The target is a DUF3465 domain-containing protein from an Acetobacteraceae bacterium, a family named for a domain of unknown function.

Target sequence: MAVEMPANCDNSAFLKEEASNAQNYFQRRAPDMPVHICGEVTRTFPAKKTRSGRHFYFLLNIVPHKAIRIVVNLDEMQNHRPYIRVGDRVEVQGRYYYDNPHSQGVDWTHHGTSQKWGWPGFVAVNGQKFD

The site is mixed in character. Arg28, Arg29, Lys48, Arg51, Arg69 and Arg95 bring positive charge, Asp32, Asp99 and Asp107 bring negative charge, and Tyr25, Phe26, Phe45, Tyr57, Tyr97 and Trp108 offer aromatic surface. The binder is a 70-residue minibinder with three helices.

Starting binder: PPPSDHDIKREYEEGVEELLERNKGSKSIAELFRLAKAEAARLIAAAGDTNPDTMPTDEEIRVLVLRVLQ

Folding the sequences together gives this model.
């Protein structure tokens, strides 16, 4: 069965994938997965210049006591860069990566694809979409 | 699009895995871990990378060694 980007926010599907990764990551590398999650921003971090562009990071609380790191490449944003604050409601499509319980997150939250990643993403802040 | 921090870390890990595959038949676990850490450090230095978010941790390197030996 082909892997697809969820059309609507599905935090439960994300949590099932995270649980599977936590059980299996030391046996084999967890595959990157397209995810669609939503929640409230609980913490932001200063933007950082990286080799891939200027990255902005925040924590998105998707259920009580569970926040996930979100990465936004500000240089990939086509028209306007998002302004994201604690308390904002955010919906994200992106690439979920899992290295270990202390190193996971969602990146590729913008338009475009590559040979290795076939799903464009986005970040929507209080209903306004950025990609 | 340019690679993310995760893509960069994966590139280092793939390089380390290649080294480990070439050596797993002739080295102990302790030797493989030492070689893996040295190779990660070499790749990071060659890239001029100072971003901790792109660097594999010791735990991540240990996981690579164990996976190769499966």
């Amino acid at each position: 069965m082909a892997v697809e980007m969820p059309a609507n926010c599905d935090n439960s599907a994300f949590l099932k994938e995270e649980a599977s990764n936590a059980q299996n990551y030391f046996q084999r590398r967890a595959p990157d997965m397209p995810v669609h999650i939503c929640g409230e921003v609980t913490r932001t971090f200063p933007a950082k210049k990286t080799r891939s562009g200027r990255h902005f990071y925040f924590l998105l609380n998707i259920v009580p006591h569970k926040a996930i790191r979100i990465v936004v490449n500000l240089d990939e944003m086509q028209n306007h860069r998002p302004y994201i604050r604690v308390g904002d409601r955010v919906e994200v499509q992106g690439r979920y990566y899992y290295d270990n319980p202390h190193s996971q997150g969602v990146d590729w939250t913008h338009h475009g694809t590559s040979q290795k990643w076939g799903w464009p993403g986005f970040v929507a802040v209080n209903g306004q979409k950025f990609d | 699009p340019p690679p993310s921090d995760h893509d960069i870390k994966r590139e280092y890990e793939e390089g380390v895995e290649e080294l480990l595959e070439r050596n797993k038949g002739s080295k102990s676990i302790a030797e493989l871990f030492r070689l893996a850490k040295a190779e990660a450090a070499r790749l990071i230095a060659a890239a001029g990378d100072t971003n901790p978010d792109t660097m594999p941790t010791d735990e991540e390197i240990r996981v690579l060694v164990l996976r190769v030996l499966q």

In the starting model, binder Asp7 pairs with target Arg95, Arg10 with Asp32, Glu13 with Arg29, and Asp53 with Lys48. Each mutant below is compared with the parent, meaning the best design so far. Structures and binding outcomes alike are computed, from predicted interfaces, and none has been measured.

### Position 51

What happens when a polar loop residue becomes aromatic, as in p.Asn51Phe? Predicted binding is unchanged, and the parent stays. Asn51 hydrogen-bonds target Lys48; Phe51 gives that up and rests against Thr50 and Arg51 instead. Elsewhere, binder Arg10 gains a salt bridge with Asp99, while Ser4 loses its hydrogen bond to Asp107. One kind of contact may simply be replacing another.

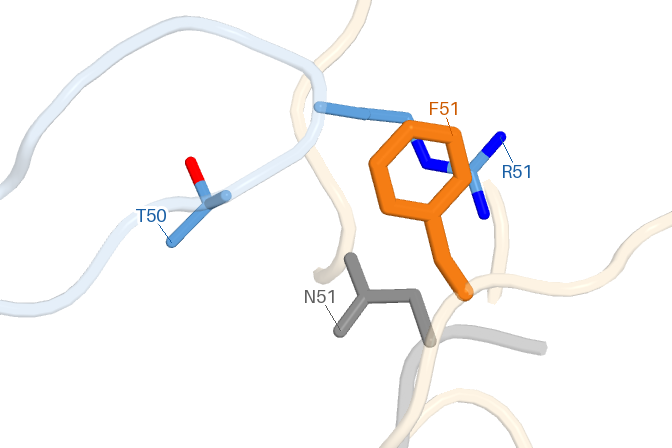
Close-up of p.Asn51Phe, with target residues Thr50 and Arg51. Here and below, any dashes link polar atoms that lie close in one sampled model; only those that persist from model to model count as bonds in the text.

### Positions 2, 8, 17 and 49

How does the parent respond to p.Pro2Ser + p.Ile8Trp + p.Glu17Gln + p.Asp49Tyr? The mutant is predicted to bind far more weakly, so the parent is kept. In the parent, Pro2 sits against target Ser52, Ile8 against Arg51, and Asp49 forms a salt bridge with Arg51; Glu17 only grazes Arg29. The mutant has no dependable predicted placement, so its new contacts cannot be read. Losing two acids near arginines may contribute, but the four substitutions cannot be separated.

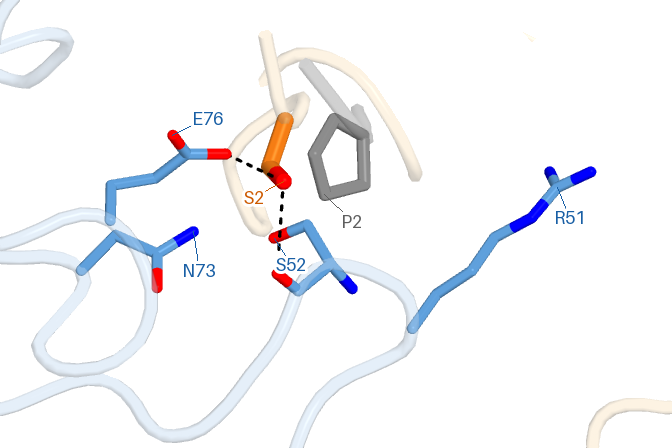
Close-up of p.Pro2Ser, with target residues Arg51, Ser52, Asn73 and Glu76.

### Positions 12 and 59

Tyr12 lies on the first helix and Glu59 on the third, both at the fringe of the interface. What does p.Tyr12Arg + p.Glu59Ile do? Predicted binding is unchanged, and the parent stays. Tyr12 lightly touches target Arg51, whereas Arg12 places a second positive charge near it. Glu59 has only a faint contact with Tyr25, and Ile59 has none that lasts. Binder Arg10 gains a salt bridge with Asp99 as Asp49 loses its own with Arg51, so gains and losses may offset.

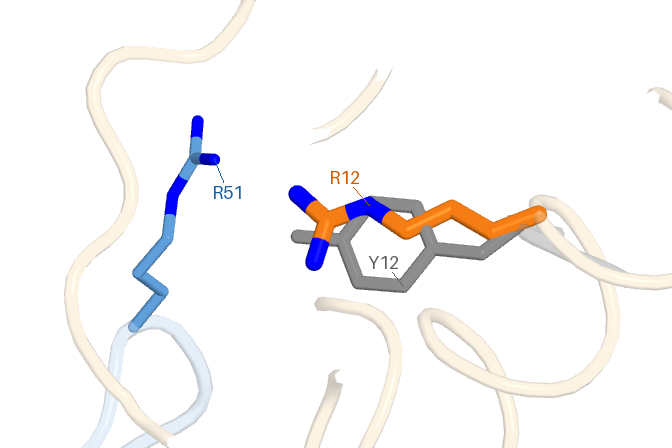
Close-up of p.Tyr12Arg, with target residue Arg51.

### Positions 8 and 52

Could a larger, aromatic side chain suit position 8, with an acid placed in the loop? The mutant is p.Ile8Tyr + p.Pro52Glu, and its predicted binding is stronger. Both substitutions carry forward. Ile8 packs against target Arg51; Tyr8 covers Arg51 and Ser52. Position 52 has no steady contact before or after. The broader reach of Tyr8 may help, though the pair is untested separately, and the salt bridge from Asp49 to Arg51 disappears.

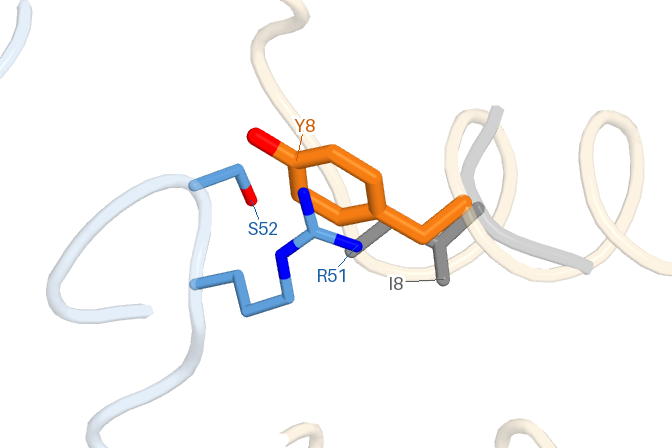
Close-up of p.Ile8Tyr, with target residues Arg51 and Ser52.

### Position 63

On the third helix, Val63 grazes target Tyr25 and Phe26. What does one more carbon do, in p.Val63Leu? This substitution is predicted to strengthen binding, and Leu63 joins the parent. It now packs firmly on both aromatic residues, and binder Pro1 gains a contact with His110. Because nothing else changes in the sequence, the gain belongs to this substitution; the likely reason is that a longer greasy side chain covers more aromatic surface.

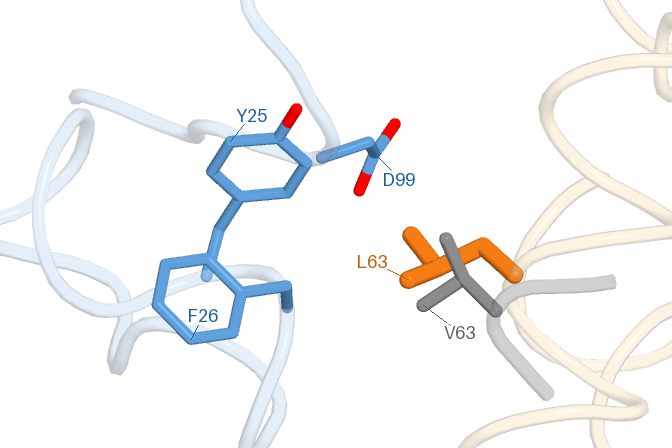
Close-up of p.Val63Leu, with target residues Tyr25, Phe26 and Asp99.

### Positions 17, 49, 53 and 70

Can the binder do without several polar side chains at once, as in p.Glu17Ala + p.Asp49Ala + p.Asp53Pro + p.Gln70Leu? The calculation strongly disfavors this mutant, and the parent is kept. Glu17 loses its salt bridge with target Arg29, and Asp53 loses those with Lys48 and Arg69. Asp49 no longer packs on Arg51, and Gln70 drops its hydrogen bond to the backbone of Gln27. The replacements touch little or nothing. Lost charge pairing is a plausible cause, shared among the substitutions.

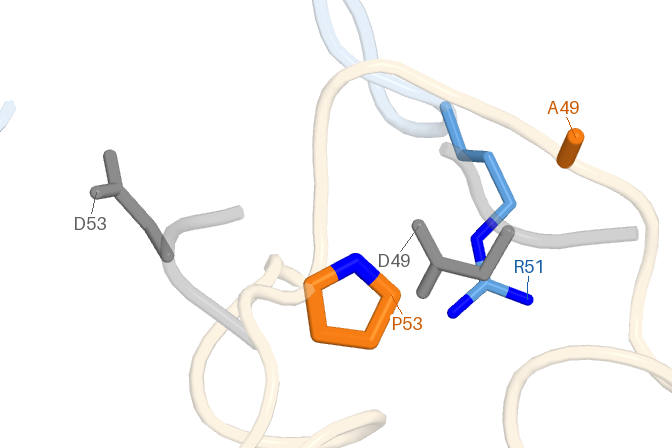
Close-up of p.Asp53Pro and p.Asp49Ala, with target residue Arg51.

### Positions 13, 14, 53 and 56

What if acids give way to greasy side chains and one arginine, in p.Glu13Leu + p.Glu14Arg + p.Asp53Phe + p.Pro56Phe? Predicted binding is improved, and all four carry forward. Glu13 gives up a salt bridge with target Arg29 but also an unfavorable closeness to Asp99, on which Leu13 now packs. Arg14 sits near the like-charged Arg29. Phe53 trades salt bridges with Lys48 and Arg69 for packing on Phe45, Tyr57 and Arg69, while Phe56 touches nothing steadily. The aromatic cluster around Phe53 is a likely contributor, not a proven one.

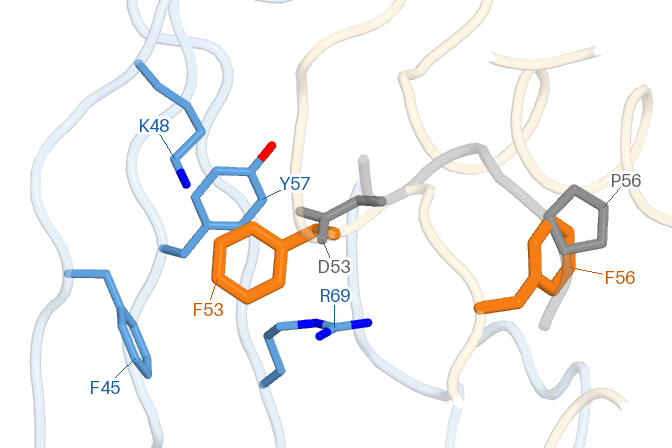
Close-up of p.Asp53Phe and p.Pro56Phe, with target residues Phe45, Lys48, Tyr57 and Arg69.

### Positions 5 and 67

Asp5 opens the first helix; Arg67 lies near the end of the third. How does p.Asp5Asn + p.Arg67Tyr fare? Binding is predicted to be much weaker, and the parent stays. Asp5 hydrogen-bonds target His55 and Tyr57, and its backbone bonds Ser52. In the mutant the whole binder shifts, leaving Asn5 against Trp108 and His110. Tyr67 still packs on Tyr25 and Phe26 but loses the hydrogen bond Arg67 makes to the backbone of Tyr25. Asparagine lacks aspartate's charge, which may matter here, but either substitution could be responsible.

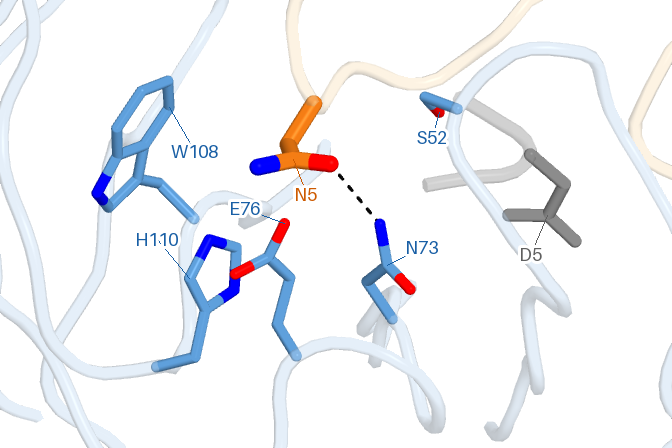
Close-up of p.Asp5Asn, with target residues Ser52, Asn73, Glu76, Trp108 and His110.

### Positions 5, 10, 17 and 47

Does Asn5 behave differently in other company, in p.Asp5Asn + p.Arg10Met + p.Glu17Arg + p.Ala47Leu? This mutant too is predicted to bind far more weakly, so the parent remains. Asn5 keeps hydrogen bonds to target Ser52 and gains one to Thr50, yet the binder shifts again. Met10 cannot replace the salt bridges Arg10 forms with Asp32 and Asp99, and Arg17 loses the one Glu17 forms with Arg29. Leu47 does gain contact with Arg51. The missing charge pairs are a reasonable explanation, without singling one out.

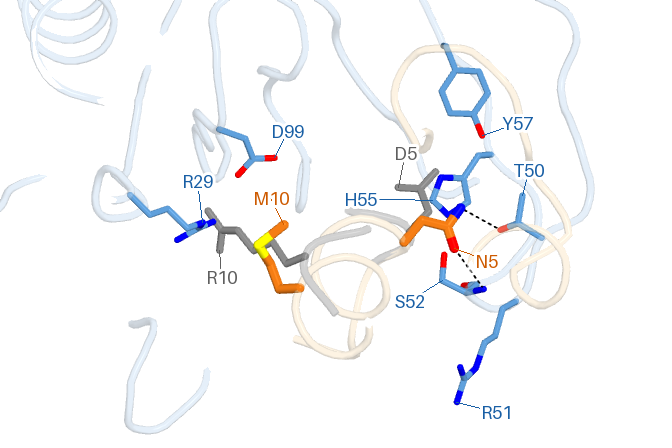
Close-up of p.Asp5Asn and p.Arg10Met, with target residues Arg29, Thr50, Arg51, Ser52, His55, Tyr57 and Asp99.

### Positions 54 and 66

Leu66 packs on target Phe26, while Thr54 touches nothing steadily. What follows from p.Thr54Asn + p.Leu66Glu? The pair is favored by the calculation, and both substitutions enter the parent. Glu66 still packs on Phe26, and Asn54 remains without contact, so the local picture does not explain the gain. The binder's first residues do rearrange: the backbones of Pro2 and Pro3 now hydrogen-bond Ser52 and Asn73, and Pro3 packs on Trp108.

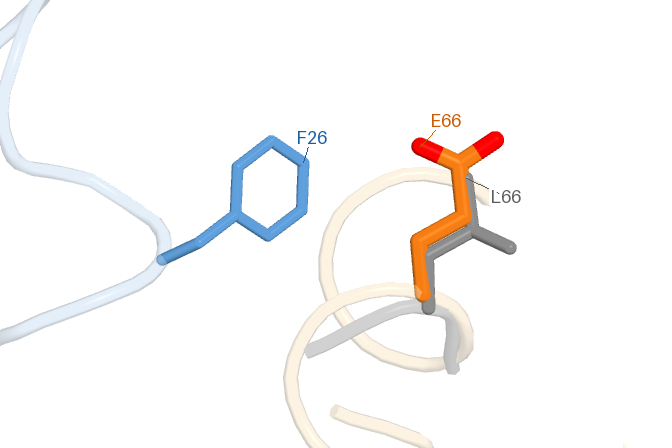
Close-up of p.Leu66Glu, with target residue Phe26.

### Positions 10, 13, 52 and 67

What does the parent make of p.Arg10Trp + p.Leu13Ile + p.Glu52Asp + p.Arg67Tyr? Predicted binding is much reduced, and the parent is kept. Arg10 holds salt bridges with target Asp32 and Asp99, Leu13 packs on Asp99, Glu52 pairs with Lys48, and Arg67 bonds the backbone of Tyr25. The mutant's placement is too uncertain to show what replaces them. Tryptophan carries no charge to answer the two aspartates, which may be part of the problem.

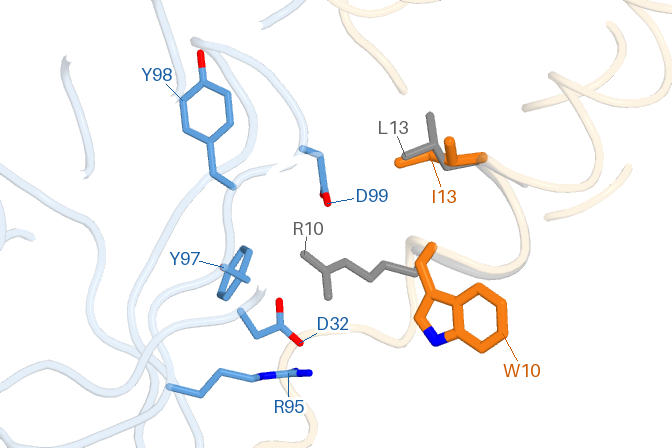
Close-up of p.Arg10Trp and p.Leu13Ile, with target residues Asp32, Arg95, Tyr97, Tyr98 and Asp99.

### Position 8 alone

Is the tyrosine at position 8 special, or will another ring do, as in p.Tyr8His? Predicted binding is unchanged, and Tyr8 stays in the parent. Both side chains pack on target Arg51; the only notable loss is binder Ser4's packing on Asp107. Two aromatic rings probably serve this spot about equally.

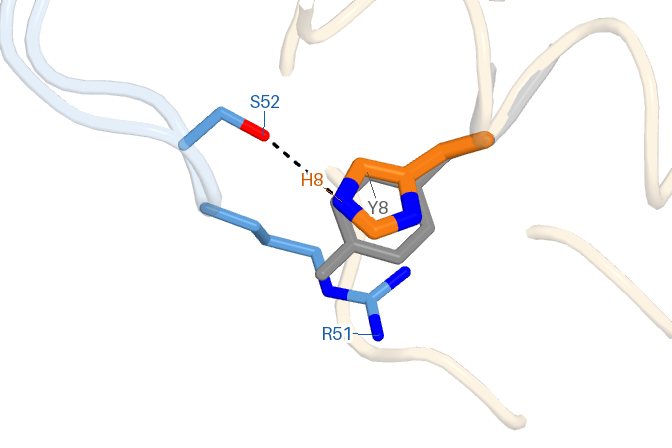
Close-up of p.Tyr8His, with target residues Arg51 and Ser52.

### Positions 59, 60, 63 and 64

Can the third helix become greasier, through p.Glu59Leu + p.Glu60Phe + p.Leu63Phe + p.Leu64Val? Predicted binding is weaker, though not drastically, and the parent stays. Leu59 keeps its contact with target His102, and Phe63 even touches more residues than Leu63. But Phe60 loses the hydrogen bond Glu60 makes to Asn100, and the backbone at 64 no longer bonds Tyr25. Lost polar contacts may outweigh the added bulk, with no single substitution to blame.

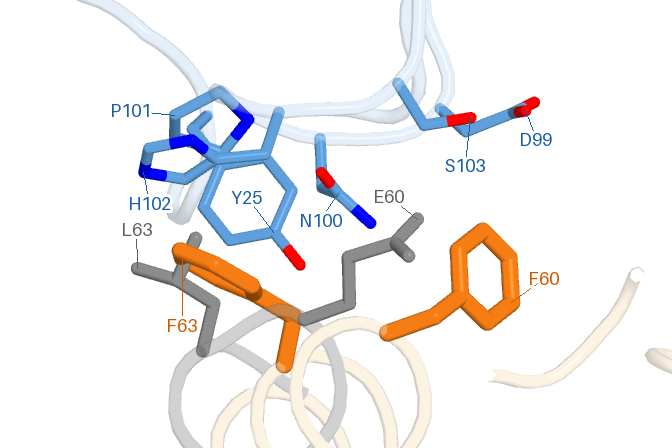
Close-up of p.Leu63Phe and p.Glu60Phe, with target residues Tyr25, Asp99, Asn100, Pro101, His102 and Ser103.

### Positions 5 and 53

What do two tyrosines do, in p.Asp5Tyr + p.Phe53Tyr? The mutant is predicted to bind far more weakly, so the parent holds. Asp5 hydrogen-bonds target Thr50 and Ser52; Tyr5 only brushes Ser52 and Arg95. Tyr53 keeps its packing on Phe45 and Tyr57 but loses Lys48. The larger contact loss is at position 5, where a bulky ring may be a poor stand-in for a small acid.

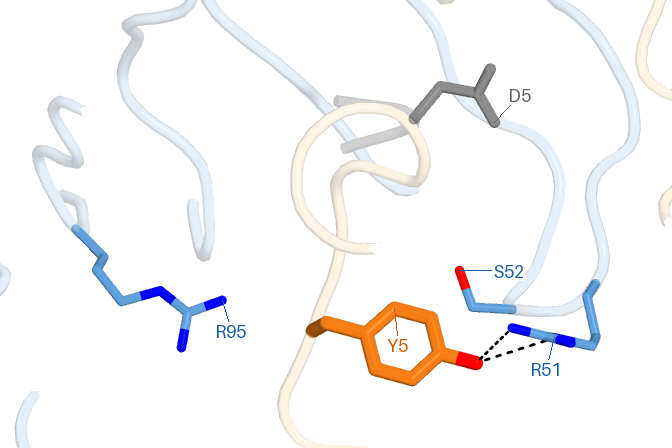
Close-up of p.Asp5Tyr, with target residues Arg51, Ser52 and Arg95.

### Positions 51, 53, 64 and 66

How does p.Asn51Tyr + p.Phe53Val + p.Leu64Lys + p.Glu66Pro compare? Predicted binding is much weaker, and the parent is retained. Val53 loses all the packing Phe53 has on target Phe45, Lys48, Tyr57 and Arg69. Tyr51 swaps Lys48 and Tyr57 for Thr50, Lys64 lands near the like-charged Arg29, and Pro66 leaves Phe26. Valine may be too small to fill the aromatic pocket, but the other losses count too.

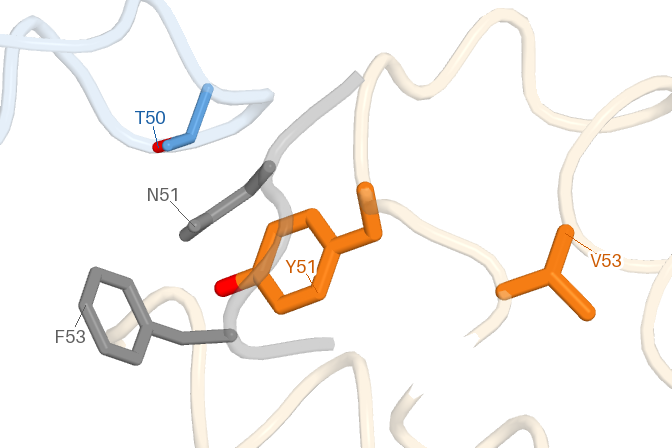
Close-up of p.Phe53Val and p.Asn51Tyr, with target residue Thr50.

### Positions 53 and 59

Would a larger aliphatic side chain do better at 53, in p.Phe53Leu + p.Glu59Gln? The calculation disfavors this mutant strongly, and the parent is unchanged. Leu53 makes no steady target contact, whereas Gln59 still packs on target His102 as Glu59 does. That contrast points toward position 53, where the lost aromatic ring probably matters, though the two substitutions are not tested apart.

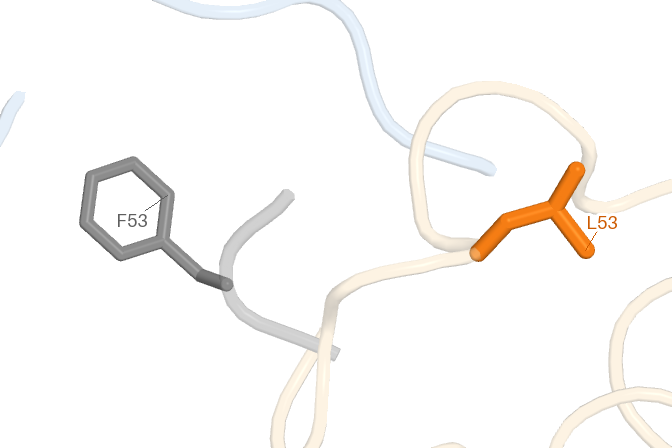
Close-up of p.Phe53Leu, with no target residue near enough to be drawn.

### The best design

The overall best is the parent that gained Asn54 and Glu66. It also carries Tyr8, Leu13, Arg14, Glu52, Phe53, Phe56 and Leu63, and is predicted to bind far more tightly than the starting binder.

Final binder sequence: PPPSDHDYKREYLRGVEELLERNKGSKSIAELFRLAKAEAARLIAAAGDTNEFNMFTDEEIRLLVERVLQ

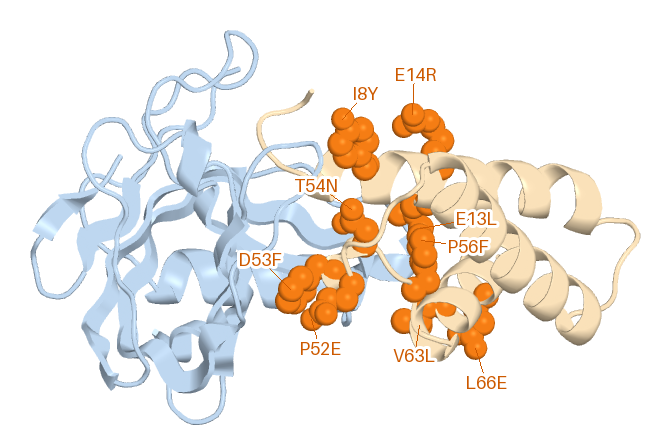
The whole final complex, with the target in pale blue, the binder in pale orange and the changed side chains as orange spheres.

### What this target wants from a binder

The predictions favor a binder that answers the site's charges and covers its aromatic patches. On the first helix, an acid at 5 bonds target Thr50 and Ser52; both asparagine and tyrosine there appear only in much weaker mutants. Arginine at 10 pairs with Asp32 and Asp99, and glutamate at 17 with Arg29; every replacement tried at either position belongs to a failing combination. Position 8 is more forgiving, since tyrosine and histidine are predicted to be equivalent over Arg51.

In the loop, position 53 appears to want phenylalanine against Phe45 and Tyr57. Aspartate serves the earlier parents through salt bridges, but proline, valine, leucine and tyrosine all arrive in much weaker mutants. On the third helix, leucine at 63 is the clearest lesson, because its advantage over valine is isolated. Glutamate at 60 and arginine at 67 supply hydrogen bonds that their aromatic replacements lose, again in mixed company.

What to avoid, then, is removing charges that already have partners, or adding grease where a polar contact exists. Most of these lessons come from substitutions made together, so they are leads to test singly, not settled rules.